# Designing an antibody against a DUF6673 domain-containing protein

The target is a DUF6673 domain-containing protein from Oscillospiraceae: MRINGVELPLDLYDLETAGRVQKALCNLSQELGALERKDVDWCESLREQMGAICRFFDTAFGKGTARRLFGRRQNLRSGYDAVNEFFRAFYEIRSRPDML

The starting antibody Fv, with each chain numbered sequentially: VH: QVQLLESGGKLVKPGGSLRLSCAASGFTFQLFGMIWIRQAPGKGLEWISYIDNINGNTIYADSLMGRFTISRDNAKNSLYLQMNSLRTEDTAVYYCARADFVKGGGGSTSESLYHWGQGTLVTVSS VL: DIVMTQSPLSLPVTPGEPASISCRSSQSLVDSNGDNYLEWYLQKPGQSPQLLIYLASNRASGVPDRFSGSGSGTDFTLKISRVEAEDAGVYYCMQNLEKPWTFGGGTKVEIK

Predicted structure:
Amino acid sequence: MRINGVELPLDLYDLETAGRVQKALCNLSQELGALERKDVDWCESLREQMGAICRFFDTAFGKGTARRLFGRRQNLRSGYDAVNEFFRAFYEIRSRPDML
Amino acid sequence: QVQLLESGGKLVKPGGSLRLSCAASGFTFQLFGMIWIRQAPGKGLEWISYIDNINGNTIYADSLMGRFTISRDNAKNSLYLQMNSLRTEDTAVYYCARADFVKGGGGSTSESLYHWGQGTLVTVSS
Amino acid sequence: DIVMTQSPLSLPVTPGEPASISCRSSQSLVDSNGDNYLEWYLQKPGQSPQLLIYLASNRASGVPDRFSGSGSGTDFTLKISRVEAEDAGVYYCMQNLEKPWTFGGGTKVEIK
Repeated sequence: MRINGVELPLDLYDLETAGRVQKALCNLSQELGALERKDVDWCESLREQMGAICRFFDTAFGKGTARRLFGRRQNLRSGYDAVNEFFRAFYEIRSRPDML
Repeated sequence: QVQLLESGGKLVKPGGSLRLSCAASGFTFQLFGMIWIRQAPGKGLEWISYIDNINGNTIYADSLMGRFTISRDNAKNSLYLQMNSLRTEDTAVYYCARADFVKGGGGSTSESLYHWGQGTLVTVSS
Repeated sequence: DIVMTQSPLSLPVTPGEPASISCRSSQSLVDSNGDNYLEWYLQKPGQSPQLLIYLASNRASGVPDRFSGSGSGTDFTLKISRVEAEDAGVYYCMQNLEKPWTFGGGTKVEIK
């Protein structure tokens, strides 16, 4: 799949890739859920959410991926848009007949 | 702000069918497993079913005997419970809950129910 | 399935006094890491259940420190060091080691 001009191979037929993606999804779920329960100011919350998104892409696709996707200017809407594009591709692959 | 809202509970006759809905908002729905739990009037809590967020795998309590089906629609941020062949013992308040990952001191990961809906009452009576 | 047994069934308590609730499982709830898959929930009158304790001894976010969980294997205890009026309700233990997850029968705490 391609996000922000970056090619991100998503081969869910490869067991190591599937394992990394599953770990990354569980980590993102845990981090965002835990953030909901933190008492932090608004700006720190945005920063921590973006950090969790960056770690998701680095865990799933390798170190440095988040830097390539978002660069130095991190925008939380761009972060969530990238996550939504990932889910669109992920569920499309999971729905294929030969993934049964 | 995380919100879960059940709907669809009503009076049905034994042998009937009913579909419950749970509307989710305030979080990225696709990241969490979802659960149905019921409570008969004046009784305790009973776990019914689970649907995960990764594979869509479902697990049911044995007591349901294949009569209930859990499903989710990630595009609509909604969880469903299809109930068939209803019996009087299915009379209960039905809750949806979000499964949250937590970590233990030994490094294990578990799932805990931080967020529950308000419940919807299903009455099965002649 | 893992059977969860709570005692007592009913617990009347004077405000300011301690309370203790027992939960026993038909199988060990400890995993290979030493973590125990036992949770405690409180259902206040007219409300949905709320999480108090996860993995036997960890307080959930926002739960006062007068609540503590302990135990390992098959025997678990929830303690309230000084009961307050807002603590009234039904307490449930739940195992989440394996699905189906199962609840104890509940302990009703009443404030005298």

Every structure and every change in binding described here comes from computer prediction, with nothing measured at the bench.

## 1. What does heavy V102→E do in CDR-H3?

The replacement brings a predicted gain and becomes part of the working design. Valine makes no steady contact with the target, whereas glutamate reaches the target's R37 and forms a salt bridge. The opposite charges may help, although this comparison cannot separate their pairing from the benefit of exchanging an unused hydrophobic side chain for a polar one.

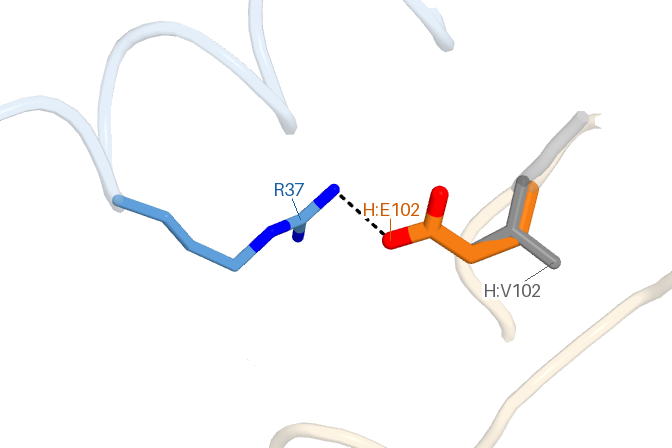
Heavy V102→E beside the target's R37, with the old side chain in gray, the new one in orange and target residues in blue. Only one of the repeated predictions is pictured each time, with dashes for its possible hydrogen bonds; the text follows the consensus of the predictions, so the two can differ.

## 2. How does heavy T28→F fare in CDR-H1?

It gives a predicted gain, and the working design now carries heavy T28→F/V102→E. The small threonine only grazes the target's Y80 and F87. Phenylalanine settles against both and also reaches L32 and V83. These four helical residues offer a largely hydrophobic surface, so the likely explanation is that a broad, nonpolar ring covers a patch that threonine leaves mostly unused.

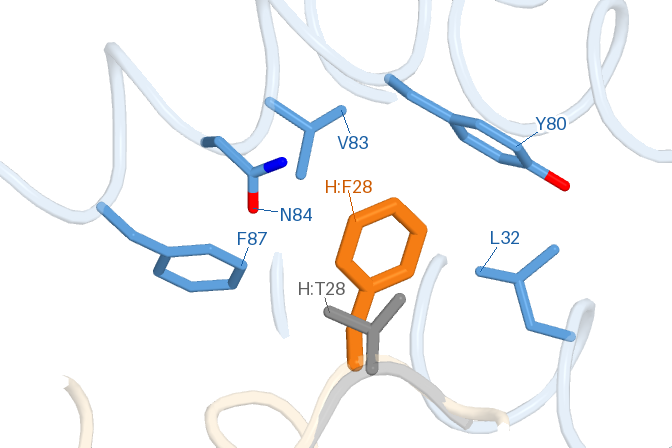
Heavy T28→F with the target's L32, Y80, V83, N84 and F87.

## 3. What happens with heavy E102→N in CDR-H3?

The prediction hardly moves, and glutamate stays. Asparagine is shorter and uncharged, so the salt bridge with the target's R37 gives way to a faint touch. Next door, heavy F101 also loses its contact with the target's S29. Since neither change carries a clear cost, the salt bridge looks dispensable, and polarity may matter more here than charge.

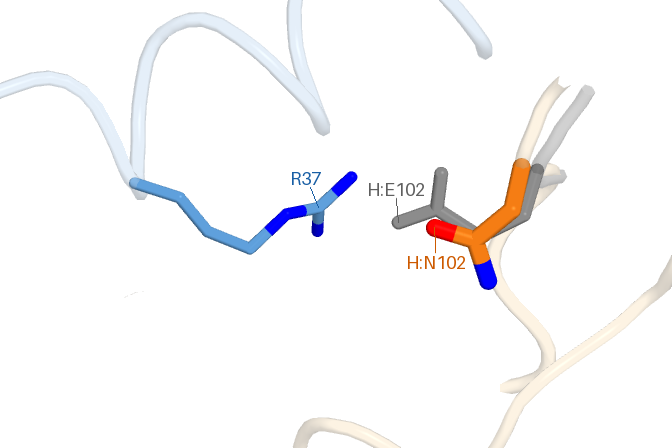
Heavy E102→N with the target's R37.

## 4. Where does heavy F101→K in CDR-H3 lead?

It leads to a predicted gain, making the working design heavy T28→F/F101→K/V102→E. Phenylalanine lies against the target's S29 and Q30, while lysine rests on C26 and Q30. No new salt bridge or hydrogen bond appears. This stretch of helix is fairly polar, and it may suit a flexible side chain that lays its carbon atoms along the surface while keeping its charged tip in water.

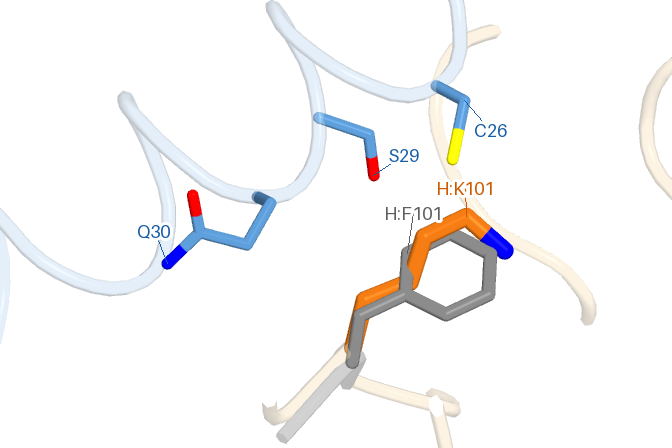
Heavy F101→K with the target's C26, S29 and Q30.

## 5. How does heavy K103→A affect CDR-H3?

There is neither a clear predicted gain nor a loss, so the working design keeps its lysine. That residue leans on the target's Q30, which alanine's lone methyl group only brushes. Trimming a side chain to alanine shows roughly what it contributes, and this contact appears to be worth little.

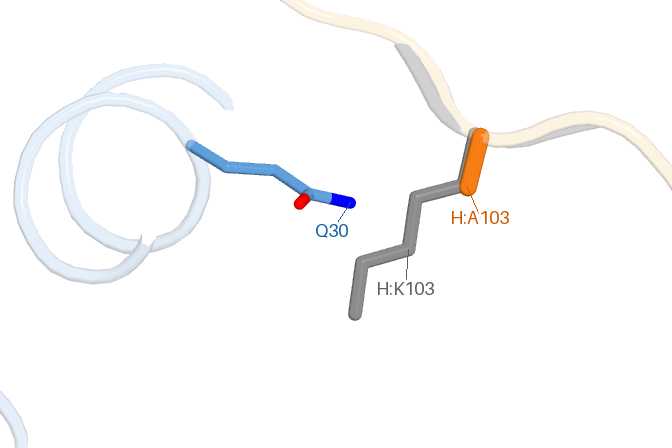
Heavy K103→A with the target's Q30.

## 6. What comes of heavy L31→Y in CDR-H1?

A large predicted loss follows, and leucine is retained. Leucine nestles against the target's L28, S29 and F87, and a backbone hydrogen bond links it to S29. With tyrosine, the complex cannot be modelled reliably, so there are no new contacts to interpret. One possibility is that the site fits leucine closely and cannot accommodate a long, rigid ring tipped with a hydroxyl group.

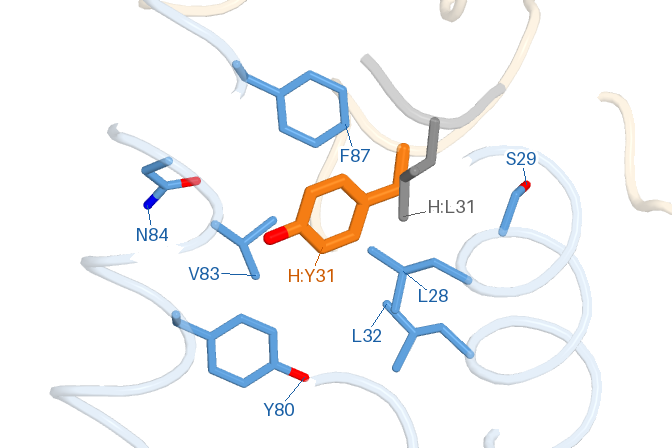
Heavy L31→Y with target residues including L28, S29, L32 and F87.

## 7. What does heavy E111→R change in CDR-H3?

This step ends in a predicted loss and is set aside. Neither glutamate nor arginine makes steady contact with the target, yet over in CDR-H2, heavy N55 loses its hydrogen bond to the target's R94. Reversing the charge might alter how the loops sit, but the contacts do not show how the effect would travel.

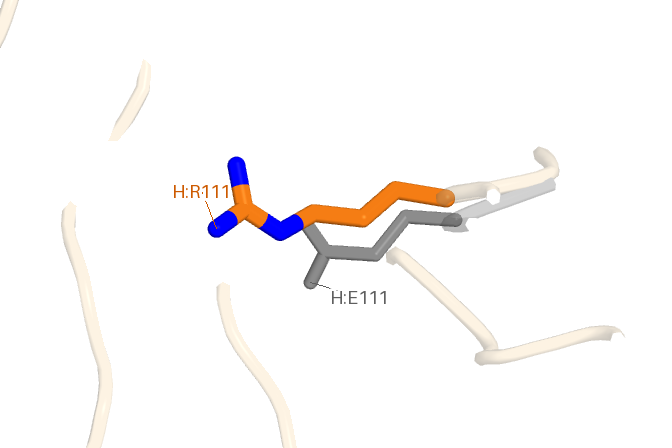
Heavy E111→R, with no target residue near enough to be drawn.

## 8. How does heavy R98→Y play out at the base of CDR-H3?

The predicted loss is large, so arginine remains. It forms a salt bridge with the target's E36, despite lying close to the like-charged R37. Tyrosine removes that possible repulsion but scarcely reaches E36.

The rest of the interface shifts too. Heavy F28 leaves the target's L32, heavy L31 loses its backbone hydrogen bond to S29, and heavy I54 moves from L25 to F90. Heavy F32 and K101 gain contact with the target's S29, evidently without making up the difference. The salt bridge may therefore help hold the whole antibody in position.

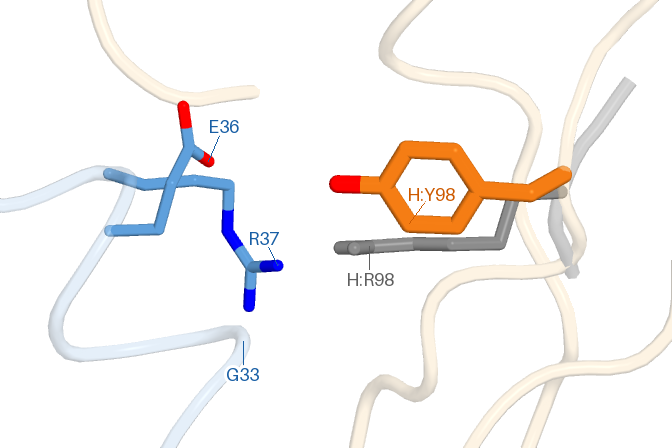
Heavy R98→Y with the target's G33, E36 and R37.

## 9. Does light Y37→L in CDR-L1 make a difference?

The predicted outcome is about even, and the replacement is not carried forward. Neither tyrosine nor leucine has a lasting contact with the target. The heavy chain supplies nearly all of the interface, which probably explains why losing this light-chain ring goes unnoticed.

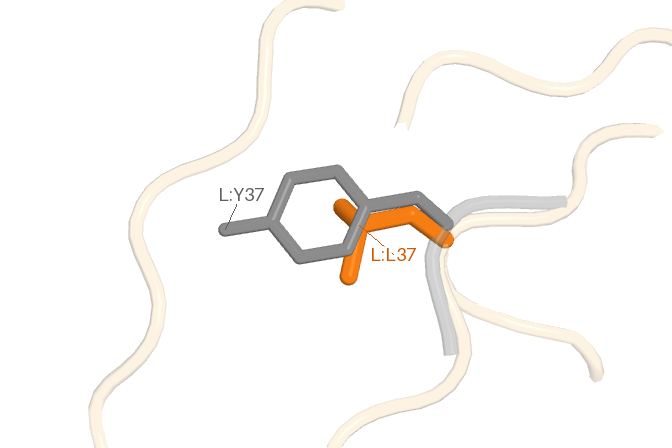
Light Y37→L, with no target residue in the close-up.

## 10. What is the effect of heavy T58→K in CDR-H2?

Predicted binding holds level, leaving the working design as it is. Threonine has no steady partner on the target, and lysine finds none despite its extra length and positive charge. Other residues in this loop do meet the target, but this position seems to lie outside the binding surface.

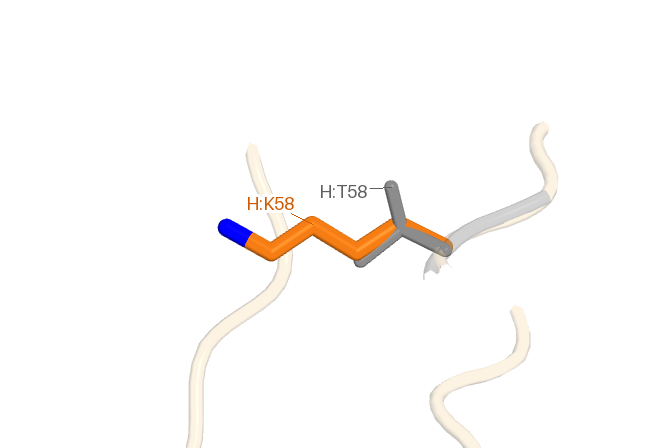
Heavy T58→K, with no target residue close enough to appear.

## 11. What happens when CDR-H1 takes heavy L31→T?

The design suffers a large predicted loss, and leucine stays. Threonine preserves the contacts with the target's L28 and F87 and the backbone hydrogen bond to S29, but it lies against L32 instead of S29. Heavy Q30 gains a hydrogen bond to the target's N84, and heavy F32 picks up L32 and G33.

The added contacts do not account for the loss. Threonine is shorter and more polar than leucine, so it plausibly fills the site less well and puts a hydroxyl group in hydrophobic surroundings.

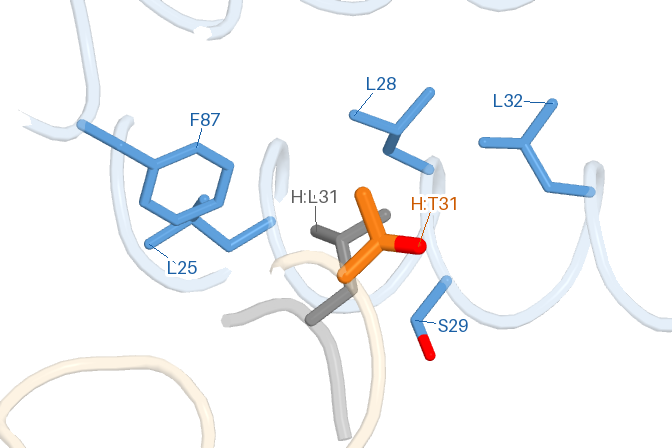
Heavy L31→T with the target's L25, L28, S29, L32 and F87.

## 12. How does heavy K101→W turn out in CDR-H3?

It registers as a predicted loss and is dropped. Lysine touches the target's C26 and Q30, whereas tryptophan, for all its size, keeps only Q30. Both aromatic residues seen at this position, phenylalanine and tryptophan, fall behind lysine. That suggests the surface prefers a slender, flexible side chain with a polar end to a bulky ring.

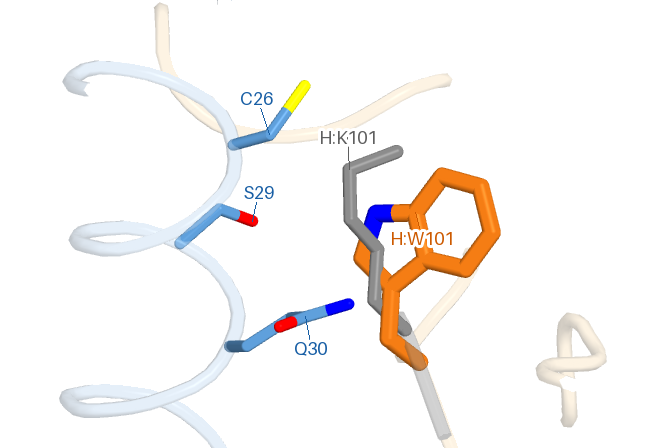
Heavy K101→W with the target's C26, S29 and Q30.

## 13. Does heavy G104→S in CDR-H3 shift the prediction?

It makes no appreciable difference, and glycine is kept. Neither residue engages the target in a sustained way. Glycine allows backbone shapes that other amino acids find difficult, but this glycine-rich stretch apparently has room for a small side chain.

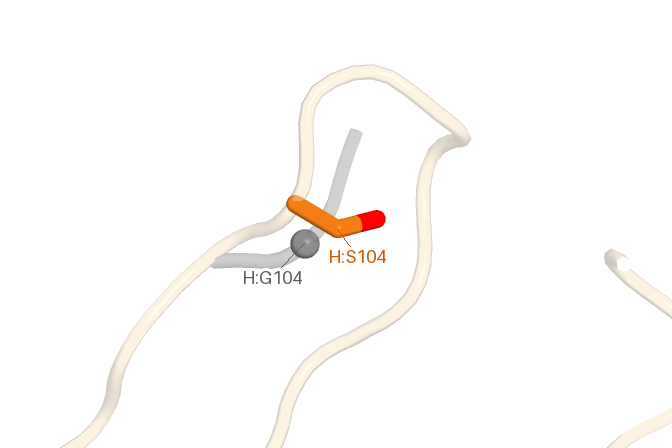
Heavy G104→S, with no target residue within drawing range.

## 14. What follows from heavy E102→Q in CDR-H3?

The prediction is essentially unchanged, so the working design retains glutamate. Glutamine has nearly the same shape without the charge. It gives up the salt bridge to the target's R37 and just skims Q30. Together with the asparagine result, this suggests that the gain over valine reflects a general preference for a polar residue more than one particular ion pair.

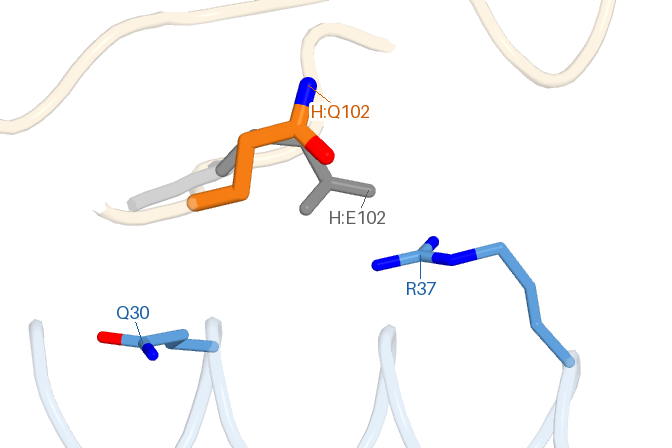
Heavy E102→Q with the target's Q30 and R37.

## 15. Where does heavy F32→S in CDR-H1 leave the design?

The result is a predicted loss, and phenylalanine stays. Both residues make only glancing contact with the target's S29, so the contacts offer no explanation. The ring may instead support the shape of the loop that presents heavy F28 and L31 to the target.

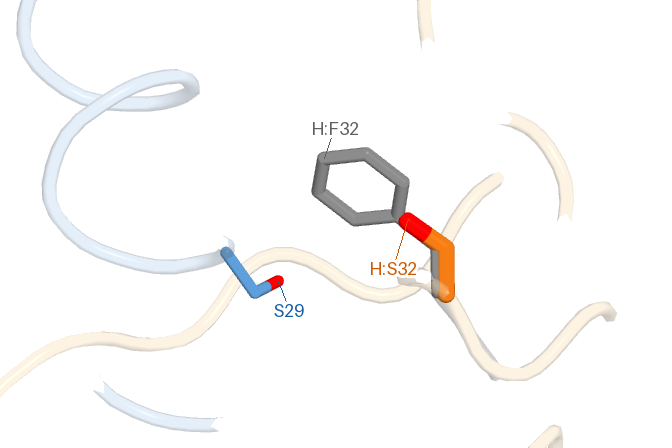
Heavy F32→S with the target's S29.

## 16. What does heavy L31→V do in CDR-H1?

Valine produces a predicted loss and is not adopted. It keeps leucine's contacts with the target's L28, S29 and F87, including the backbone hydrogen bond. As with threonine, heavy Q30 gains a hydrogen bond to the target's N84, and heavy F32 meets L32 and G33. However, heavy F28 loses contact with the target's F87.

Valine is one carbon shorter than leucine and branches nearer the backbone, which may force the loop to resettle. Its loss is milder than that of the similarly shaped threonine, consistent with a site that favors both hydrophobic character and leucine's shape.

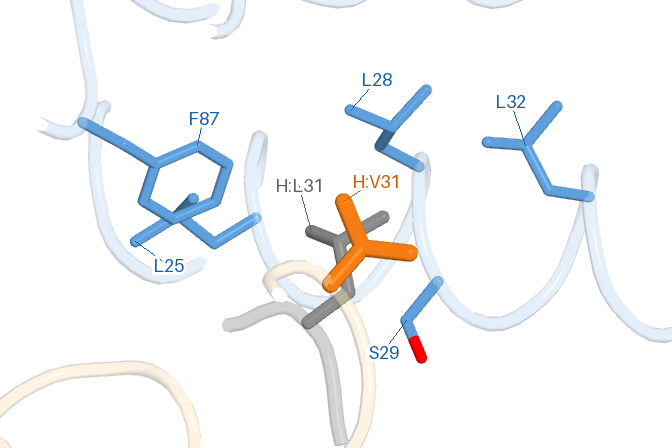
Heavy L31→V with the target's L25, L28, S29, L32 and F87.

## What does this target want from a binder?

The best design is the working design from step 4, carrying heavy T28→F/F101→K/V102→E. It shows a large predicted gain over the start, and its interface is modelled with confidence.

Its sequence is: VH: QVQLLESGGKLVKPGGSLRLSCAASGFFFQLFGMIWIRQAPGKGLEWISYIDNINGNTIYADSLMGRFTISRDNAKNSLYLQMNSLRTEDTAVYYCARADKEKGGGGSTSESLYHWGQGTLVTVSS VL: DIVMTQSPLSLPVTPGEPASISCRSSQSLVDSNGDNYLEWYLQKPGQSPQLLIYLASNRASGVPDRFSGSGSGTDFTLKISRVEAEDAGVYYCMQNLEKPWTFGGGTKVEIK

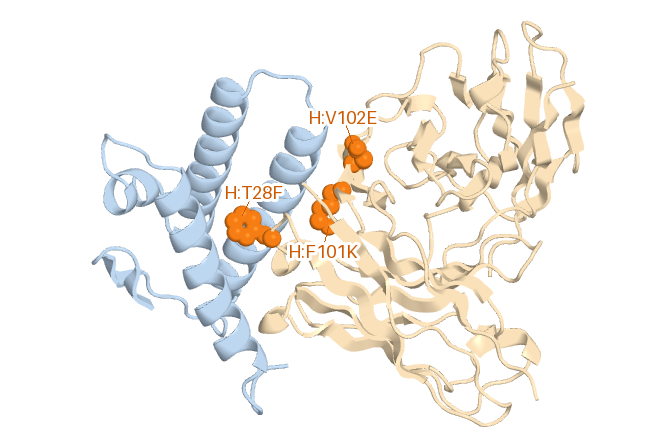
The whole final complex, with the target in pale blue, the antibody in pale orange and the side chains that differ from the start as orange spheres.

The predictions favor a well-fitted hydrophobic core in CDR-H1. That means a phenylalanine ring at heavy 28, covering the target's L32, Y80, V83 and F87, and leucine at heavy 31, against L28, S29 and F87. Heavy F32 is also worth preserving despite its slight contact.

In CDR-H3, they favor arginine at heavy 98 paired with the target's E36, flexible lysine at heavy 101 along C26 and Q30, and a polar residue at heavy 102, where glutamate, glutamine and asparagine perform similarly.

Other modelled contacts complete the interface, though their side-chain preferences are untested. Heavy Q30, N53 and N74 meet the target's Y91, heavy I54 rests on L25, and heavy N55 hydrogen-bonds to R94. Heavy D100, heavy Y114 and light S61 gather around the target's R37.

The replacements to avoid, according to the predictions, are bulkier, shorter or more polar residues at heavy 31, serine at heavy 32, tyrosine at heavy 98, aromatic rings at heavy 101 and a reversal of charge at heavy 111.